Substitutions in a nanobody against Escherichia coli YdaS

The starting design is a 123-residue nanobody that sits against helices and a loop of YdaS, a putative transcriptional regulator from Escherichia coli. Every structure here is computed, and every verdict on binding is a prediction rather than a measurement.

Target: MKKENYSFKQACAVVGGQSAMARLLGVSPPSVNQWIKGVRQLPAERCPAIERATRGEVLCEELRPDIDWSYLRRSACCSQNMSVKQLNDSNKSSFDHT

Starting design: QWQLVESGGGLVQAGGSLRLSCTASGFTFRKTKMGWYRQTAGNEREWVAFILRTGTQDYADSVKGRFTISRDNAKNTVYLQMNSLKPEDTAVYYCAAANWETLGYLNEKYEYWGQGTPVTVSS

Numbering runs sequentially along each chain, without an antibody scheme. The binder's Lys33, in CDR1, forms a salt bridge with target Glu62 and hydrogen bonds with target Gln10 and the Glu57 backbone. CDR2 and framework Trp47 cover the target helix from Tyr6 to Val14, and CDR2 also reaches target Glu57. In CDR3, Trp100 and Asn107 lie against target Leu59 and Glu61, while Tyr105 meets target Arg73 and Arg74.

1. Problem: Are histidine in place of Trp100 and valine in place of Tyr105 deleterious to predicted binding? The tryptophan rests on target Leu59, Glu61 and Glu62, the tyrosine on target Arg73 and Arg74. Solution: Yes, the pair is predicted to be deleterious. No reliable pose emerges, so lost aromatic packing is only a possible cause.

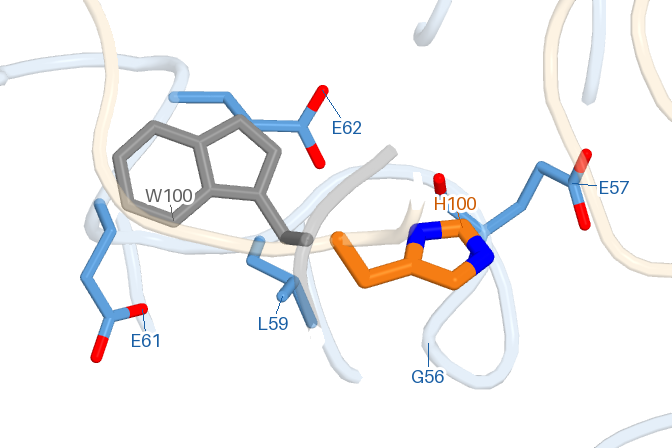
Histidine (orange) in place of Trp100 (gray), with target Leu59, Glu61 and Glu62 (blue). Each close-up shows one of several predicted models, with close polar atoms joined by dashes; only those that persist from model to model count as bonds in the text.

2. Problem: Do phenylalanine in place of Leu52, glycine in place of Tyr105 and tyrosine in place of Asn107 give better predicted affinity than the running best? Leu52 touches target Gln10 and Glu57, Tyr105 meets the target arginines, and Asn107 hydrogen bonds to target Glu61. Solution: No, predicted affinity is far poorer. The binder cannot be placed with confidence, and no single substitution can be blamed.

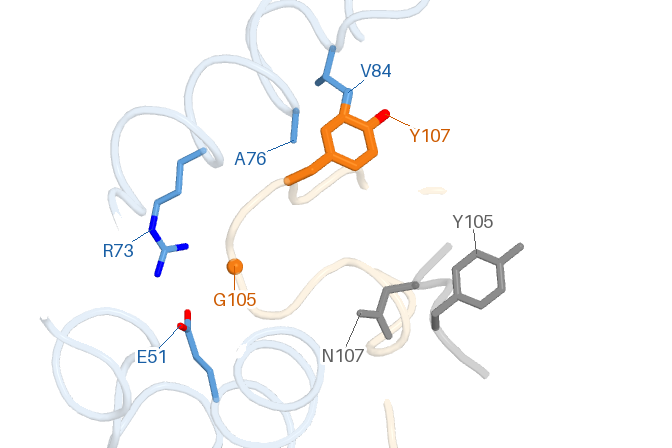
Glycine at 105 and tyrosine at 107, with target Glu51, Arg73 and Ala76, the old binder overlaid on the new pose.

3. Problem: What would you expect from arginine in place of Thr102 and tyrosine in place of Asn107? In CDR3, Thr102 has no steady partner, while Asn107 touches target Leu59 and hydrogen bonds to Glu61. Solution: Expect much stronger binding; this becomes the running best. The pose shifts, Tyr107 lies against target Leu59, Glu61 and Arg73, and binder Phe50 reaches target Tyr6. The ring's broad packing may outweigh the lost hydrogen bond and Arg102's nearness to the similarly charged target Arg73, though neither substitution is tested alone.

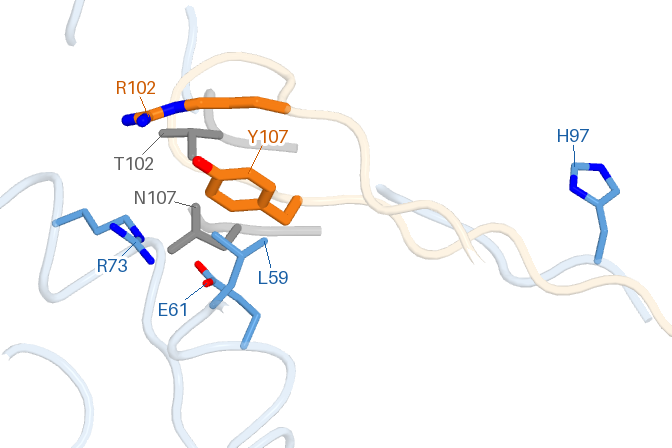
Tyrosine at 107 and arginine at 102, with target Leu59, Glu61 and Arg73.

4. Problem: Do asparagine in place of Glu111 and glutamine in place of Tyr112 impair predicted binding? Neither CDR3 residue steadily touches the target. Solution: No, predicted binding is left about intact, and the running best stays. The new residues also lack steady contacts, which probably explains the tolerance, although binder Asp58 loses its salt bridge to target Lys9.

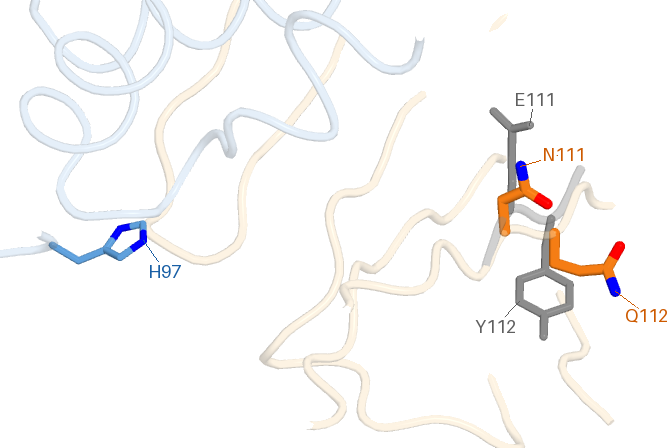
Asparagine at 111 and glutamine at 112, with target His97.

5. Problem: Leucine in place of Lys109, a CDR3 residue without lasting target contact: good idea or bad idea for binding? Solution: Bad idea; predicted binding drops sharply, and the pose becomes uncertain. The contacts do not explain this.

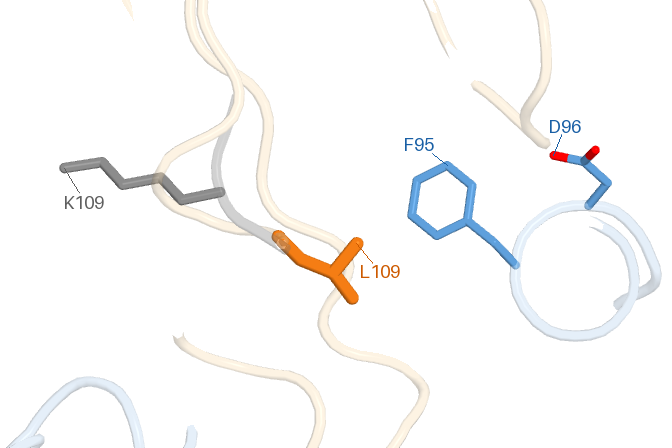
Leucine at 109, with target Phe95 and Asp96.

6. Problem: Are tyrosine in place of Trp100 and glycine in place of Tyr105 deleterious? Trp100 covers target Leu59, Glu61 and Glu62; Tyr105 now touches target Ser70, Arg73, Arg74 and Cys77. Solution: Yes, predicted binding suffers. Tyr100 keeps the tryptophan's partners, but Gly105 holds none. The pose shifts and binder Arg102 reaches target His97 and Thr98, apparently without compensating for the lost packing.

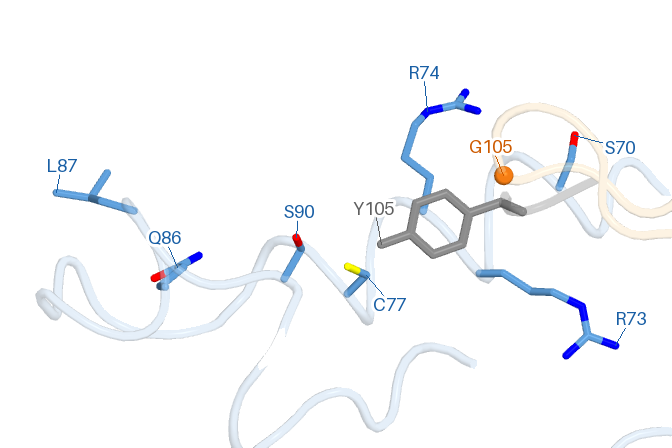
Glycine at 105, with target Ser70, Arg73, Arg74 and Cys77.

7. Problem: Do asparagine in place of Lys33 and leucine in place of Tyr105 give better predicted affinity? Lys33 bonds to target Gln10, Glu57 and Glu62, and Tyr105 lies along the target from Ser70 to Cys77. Solution: No, computed affinity is far poorer, with no dependable pose. Short, neutral asparagine cannot form the lysine's salt bridge, which may contribute.

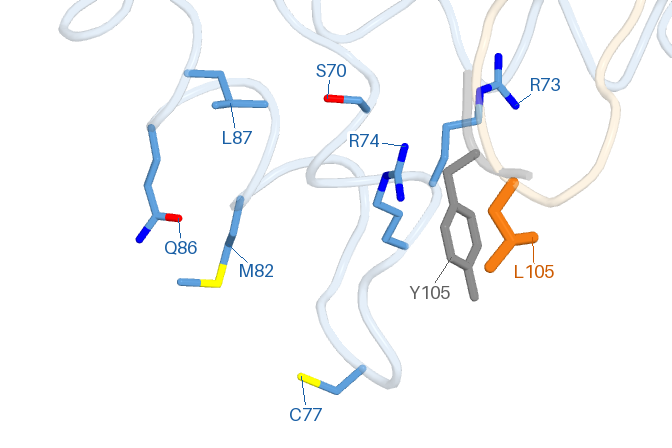
Leucine at 105, with target Ser70, Arg73, Arg74 and Cys77.

8. Problem: What would you expect from phenylalanine in place of Tyr105 and threonine in place of Tyr110? The first rests on target Ser70, Arg73, Arg74 and Cys77; the second has no regular partner. Solution: Expect roughly unchanged binding; neither is kept. Phe105 touches target Arg73, Arg74, Cys77 and Asn91, suggesting that a ring can lie against the arginines without a hydroxyl.

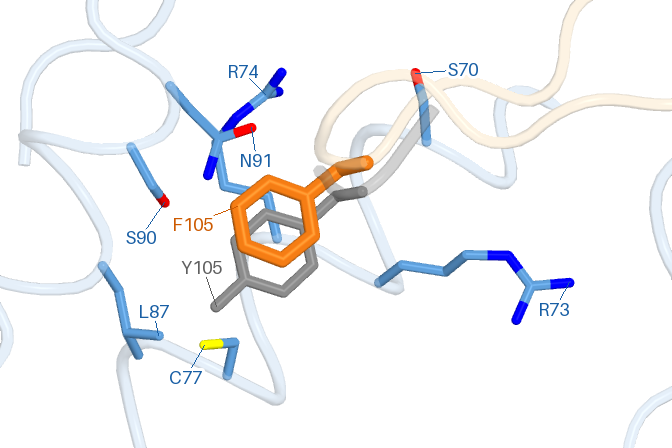
Phenylalanine at 105, with target Arg73, Arg74, Cys77 and Asn91.

9. Problem: Glutamate in place of Tyr105, lysine in place of Tyr107 and tyrosine in place of Glu108: good idea or bad? The existing tyrosines cover the target around Arg73, Leu59 and Glu61; Glu108 has no steady contact. Solution: Bad idea; modelled binding falls steeply. In a shifted pose, Glu105 meets target Asn88 and Tyr108 meets target His97. Lys107 forms a salt bridge with target Glu61 but approaches the target's positive Arg73 and Lys92. Repulsion and lost packing, including some in CDR2, may both contribute.

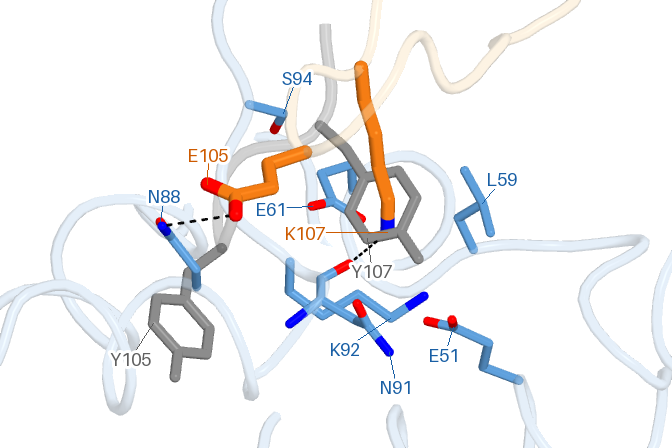
Lysine at 107 and glutamate at 105, with target Leu59, Glu61, Asn88 and Lys92.

10. Problem: Do serine in place of Thr54, arginine in place of Leu103 and tyrosine in place of Leu106 impair predicted binding? Thr54 in CDR2 grazes target Glu57; in CDR3, Leu103 has no stable partner and Leu106 brushes target Ser70. Solution: No, they slightly improve predicted binding and are carried forward. Ser54 hydrogen bonds to target Glu57 through backbone and side chain, while binder Arg53 loses its salt bridge there. Arg103 and Tyr106 add no firm contacts, so serine is a plausible but unproven source of the gain.

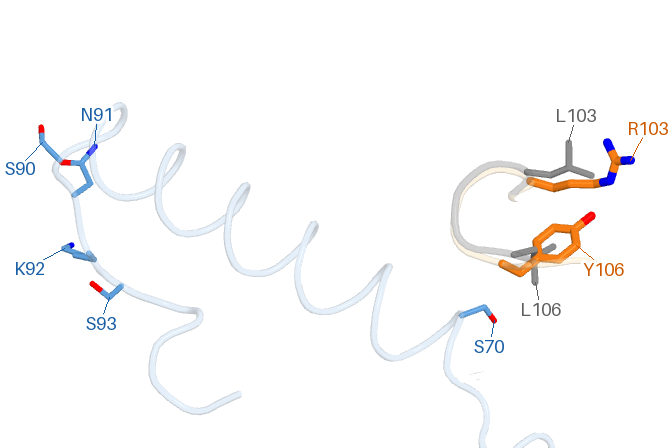
Tyrosine at 106 and arginine at 103, with target Ser70, Asn91 and Lys92.

11. Problem: Is glutamine in place of Lys33 deleterious? The lysine pairs with target Glu62 and hydrogen bonds to target Gln10 and the Glu57 backbone. Solution: Yes, it is predicted to be severely deleterious. Gln33 keeps only the backbone bond, and new contacts from binder Arg53 do not compensate. This lone substitution suggests that a positive charge beside target Glu62 matters greatly.

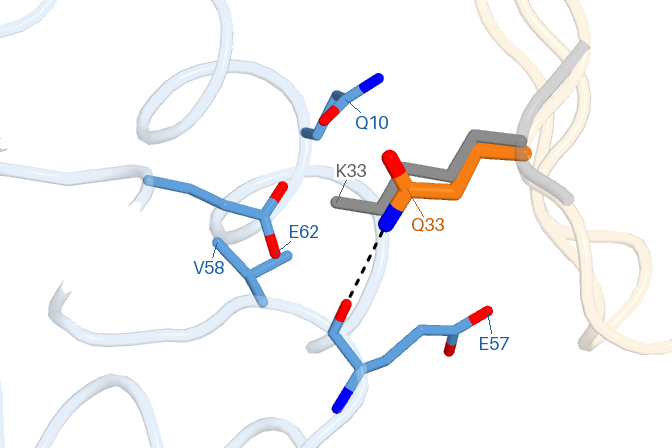
Glutamine at 33, with target Gln10, Glu57 and Glu62.

12. Problem: Does tyrosine in place of Thr32, a CDR1 residue with no persistent target contact, give better predicted affinity? Solution: Yes, predicted affinity is slightly better, making this the running best. Tyr32 finds no steady partner either, while binder Arg53 loses its backbone bond to target Glu57 and binder Trp100 leaves target Glu61. These changes do not account for the gain.

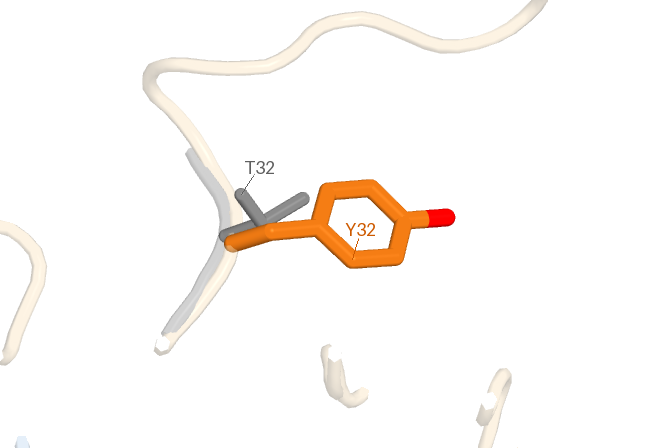
Tyrosine at 32, with no target residue near enough to draw.

13. Problem: What would you expect from asparagine in place of Lys33 and histidine in place of Arg53? Lys33 holds target Gln10, Glu57 and Glu62, whereas Arg53 only skims target Gly56 and Glu57. Solution: Expect much weaker binding. There is no trustworthy pose, but losing the lysine is the likely cause, given design 11.

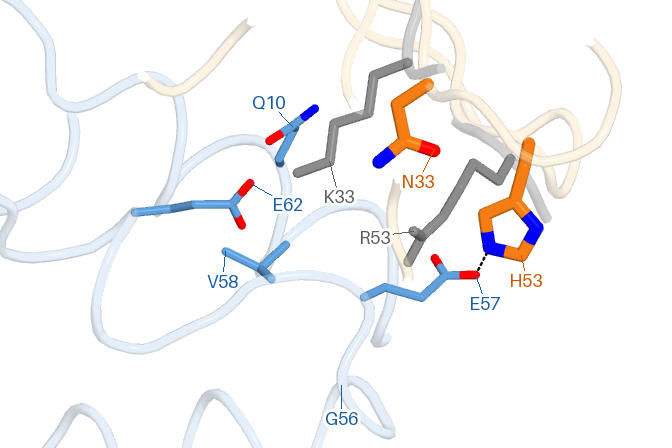
Asparagine at 33 and histidine at 53, with target Gln10, Gly56, Glu57 and Glu62.

14. Problem: Do asparagine in place of Trp100 and tryptophan in place of Tyr105 impair predicted binding? Trp100 now touches target Leu59 and Glu62, and Tyr105 touches target Arg74. Solution: Yes, predicted binding is impaired. Asn100 hydrogen bonds to target Glu62 but leaves Leu59; Trp105 meets target Arg73 and Arg74 and bonds to Ser70 through its backbone. Lost hydrophobic cover on the leucine may be responsible, though binder Ser54 and Tyr107 also lose contacts.

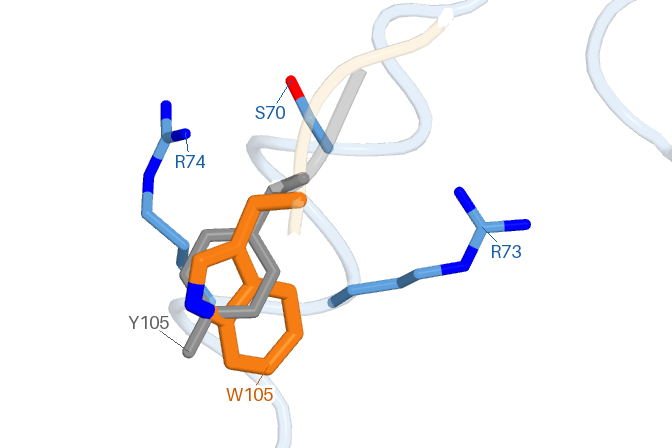
Tryptophan at 105, with target Ser70, Arg73 and Arg74.

15. Problem: Threonine in place of Phe50 and valine in place of Arg53: good idea or bad? In CDR2, Phe50 lies on target Lys9, Gln10 and Ala13, and Arg53 grazes target Gly56 and Glu57. Solution: Neither, really. Predicted binding holds steady, and the running best stays. Thr50 hydrogen bonds to target Gln10 and the Val53 backbone to target Glu57, perhaps offsetting the lost ring. Binder Lys33 loses its hydrogen bonds but keeps its salt bridge, again pointing to the importance of its charge.

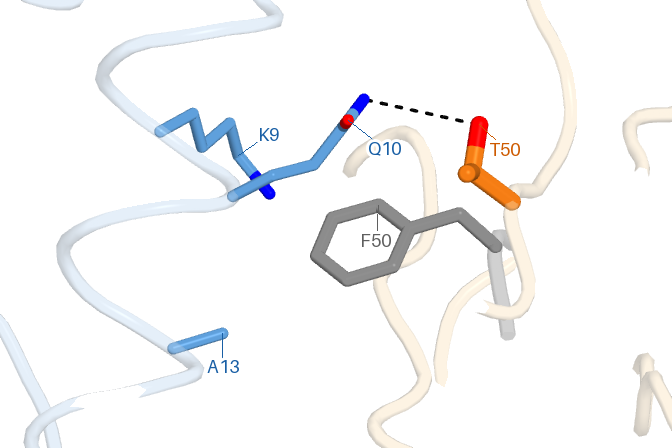
Threonine at 50, with target Lys9, Gln10 and Ala13.

16. Problem: Are methionine in place of Leu52 and histidine in place of Trp100 deleterious? Leu52 touches target Gln10 and Glu57; Trp100 covers target Leu59 and Glu62. Solution: No, the pair is predicted to be neutral, and is not kept. Both preserve those contacts, and Met52 adds target Val14. A smaller ring seems adequate at 100 here, hinting that design 1 suffers from its valine or its different background.

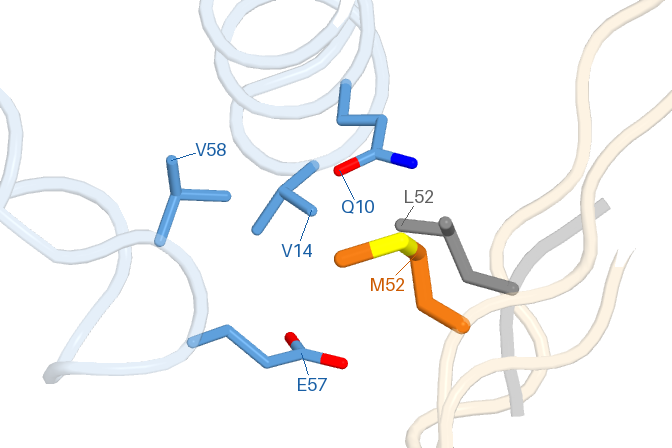
Methionine at 52, with target Gln10, Val14 and Glu57.

17. Problem: Do tyrosine in place of Lys33, tryptophan in place of Tyr105 and valine in place of Tyr107 give better predicted affinity? Lys33 pairs with target Glu62, Tyr105 touches target Arg74, and Tyr107 spans target Leu59, Glu61 and Arg73. Solution: No, predicted affinity is far poorer, and the pose is unresolved. Removing both the charge at 33 and the ring at 107 plausibly costs too much.

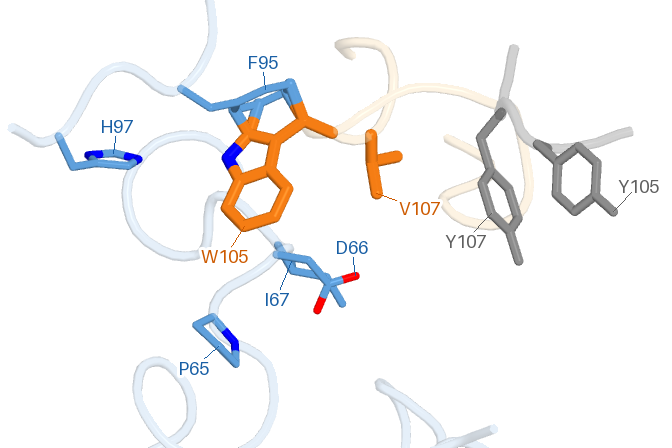
Tryptophan at 105 and valine at 107, with target Pro65, Asp66 and Ile67, the old binder overlaid on the new pose.

18. Problem: What would you expect from aspartate in place of Arg30, valine in place of Thr56 and glycine in place of Tyr105? Arg30 in CDR1 has no steady partner, Thr56 in CDR2 touches target Ala13 and Val14, and Tyr105 rests on target Arg74. Solution: Expect weaker binding. Asp30 remains unengaged and Val56 keeps the threonine's partners. Gly105 makes only a backbone hydrogen bond with target Arg74, so the missing ring is a likely contributor.

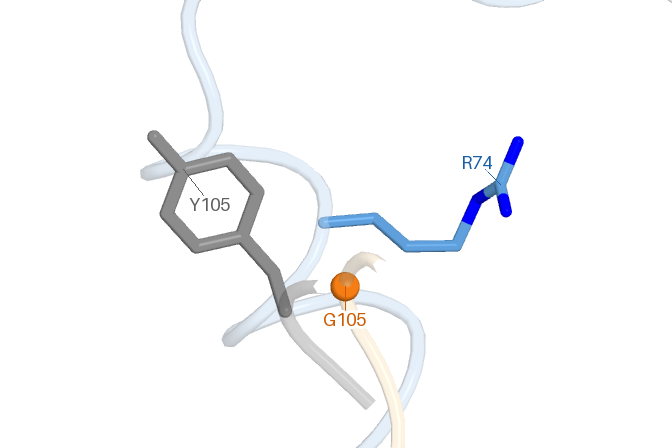
Glycine at 105, with target Arg74, the old binder overlaid on the new pose.

The overall best is design 12, predicted to bind far better than the start. It carries Tyr32, Ser54, Arg102, Arg103, Tyr106 and Tyr107.

Final design: QWQLVESGGGLVQAGGSLRLSCTASGFTFRKYKMGWYRQTAGNEREWVAFILRSGTQDYADSVKGRFTISRDNAKNTVYLQMNSLKPEDTAVYYCAAANWERRGYYYEKYEYWGQGTPVTVSS

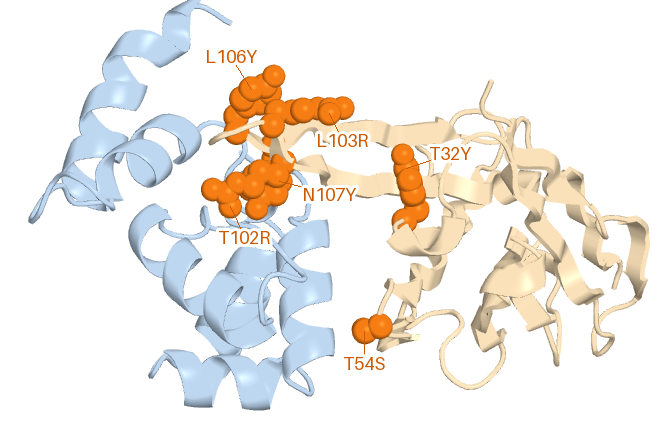
The whole final complex, with the target pale blue, the binder pale orange and side chains that differ from the start as orange spheres.

Against YdaS, the predictions favor lysine at binder position 33, whose charge reaches target Glu62. They also favor rings in CDR3: at 100 over target Leu59 and Glu62, tyrosine or phenylalanine at 105 against target Arg74, and tyrosine at 107 across target Leu59, Glu61 and Arg73, although this evidence comes from combined substitutions.

Binder Trp47, Phe50, Leu52 and Thr56 cover the target helix from Tyr6 to Val14, with some latitude at 50 and 52, and a small hydroxyl side chain at 54 appears to suit target Glu57. The predictions argue against neutral residues at 33, leucine at 109, and combinations that strip the rings from 100, 105 or 107, even when new polar bonds form in their place.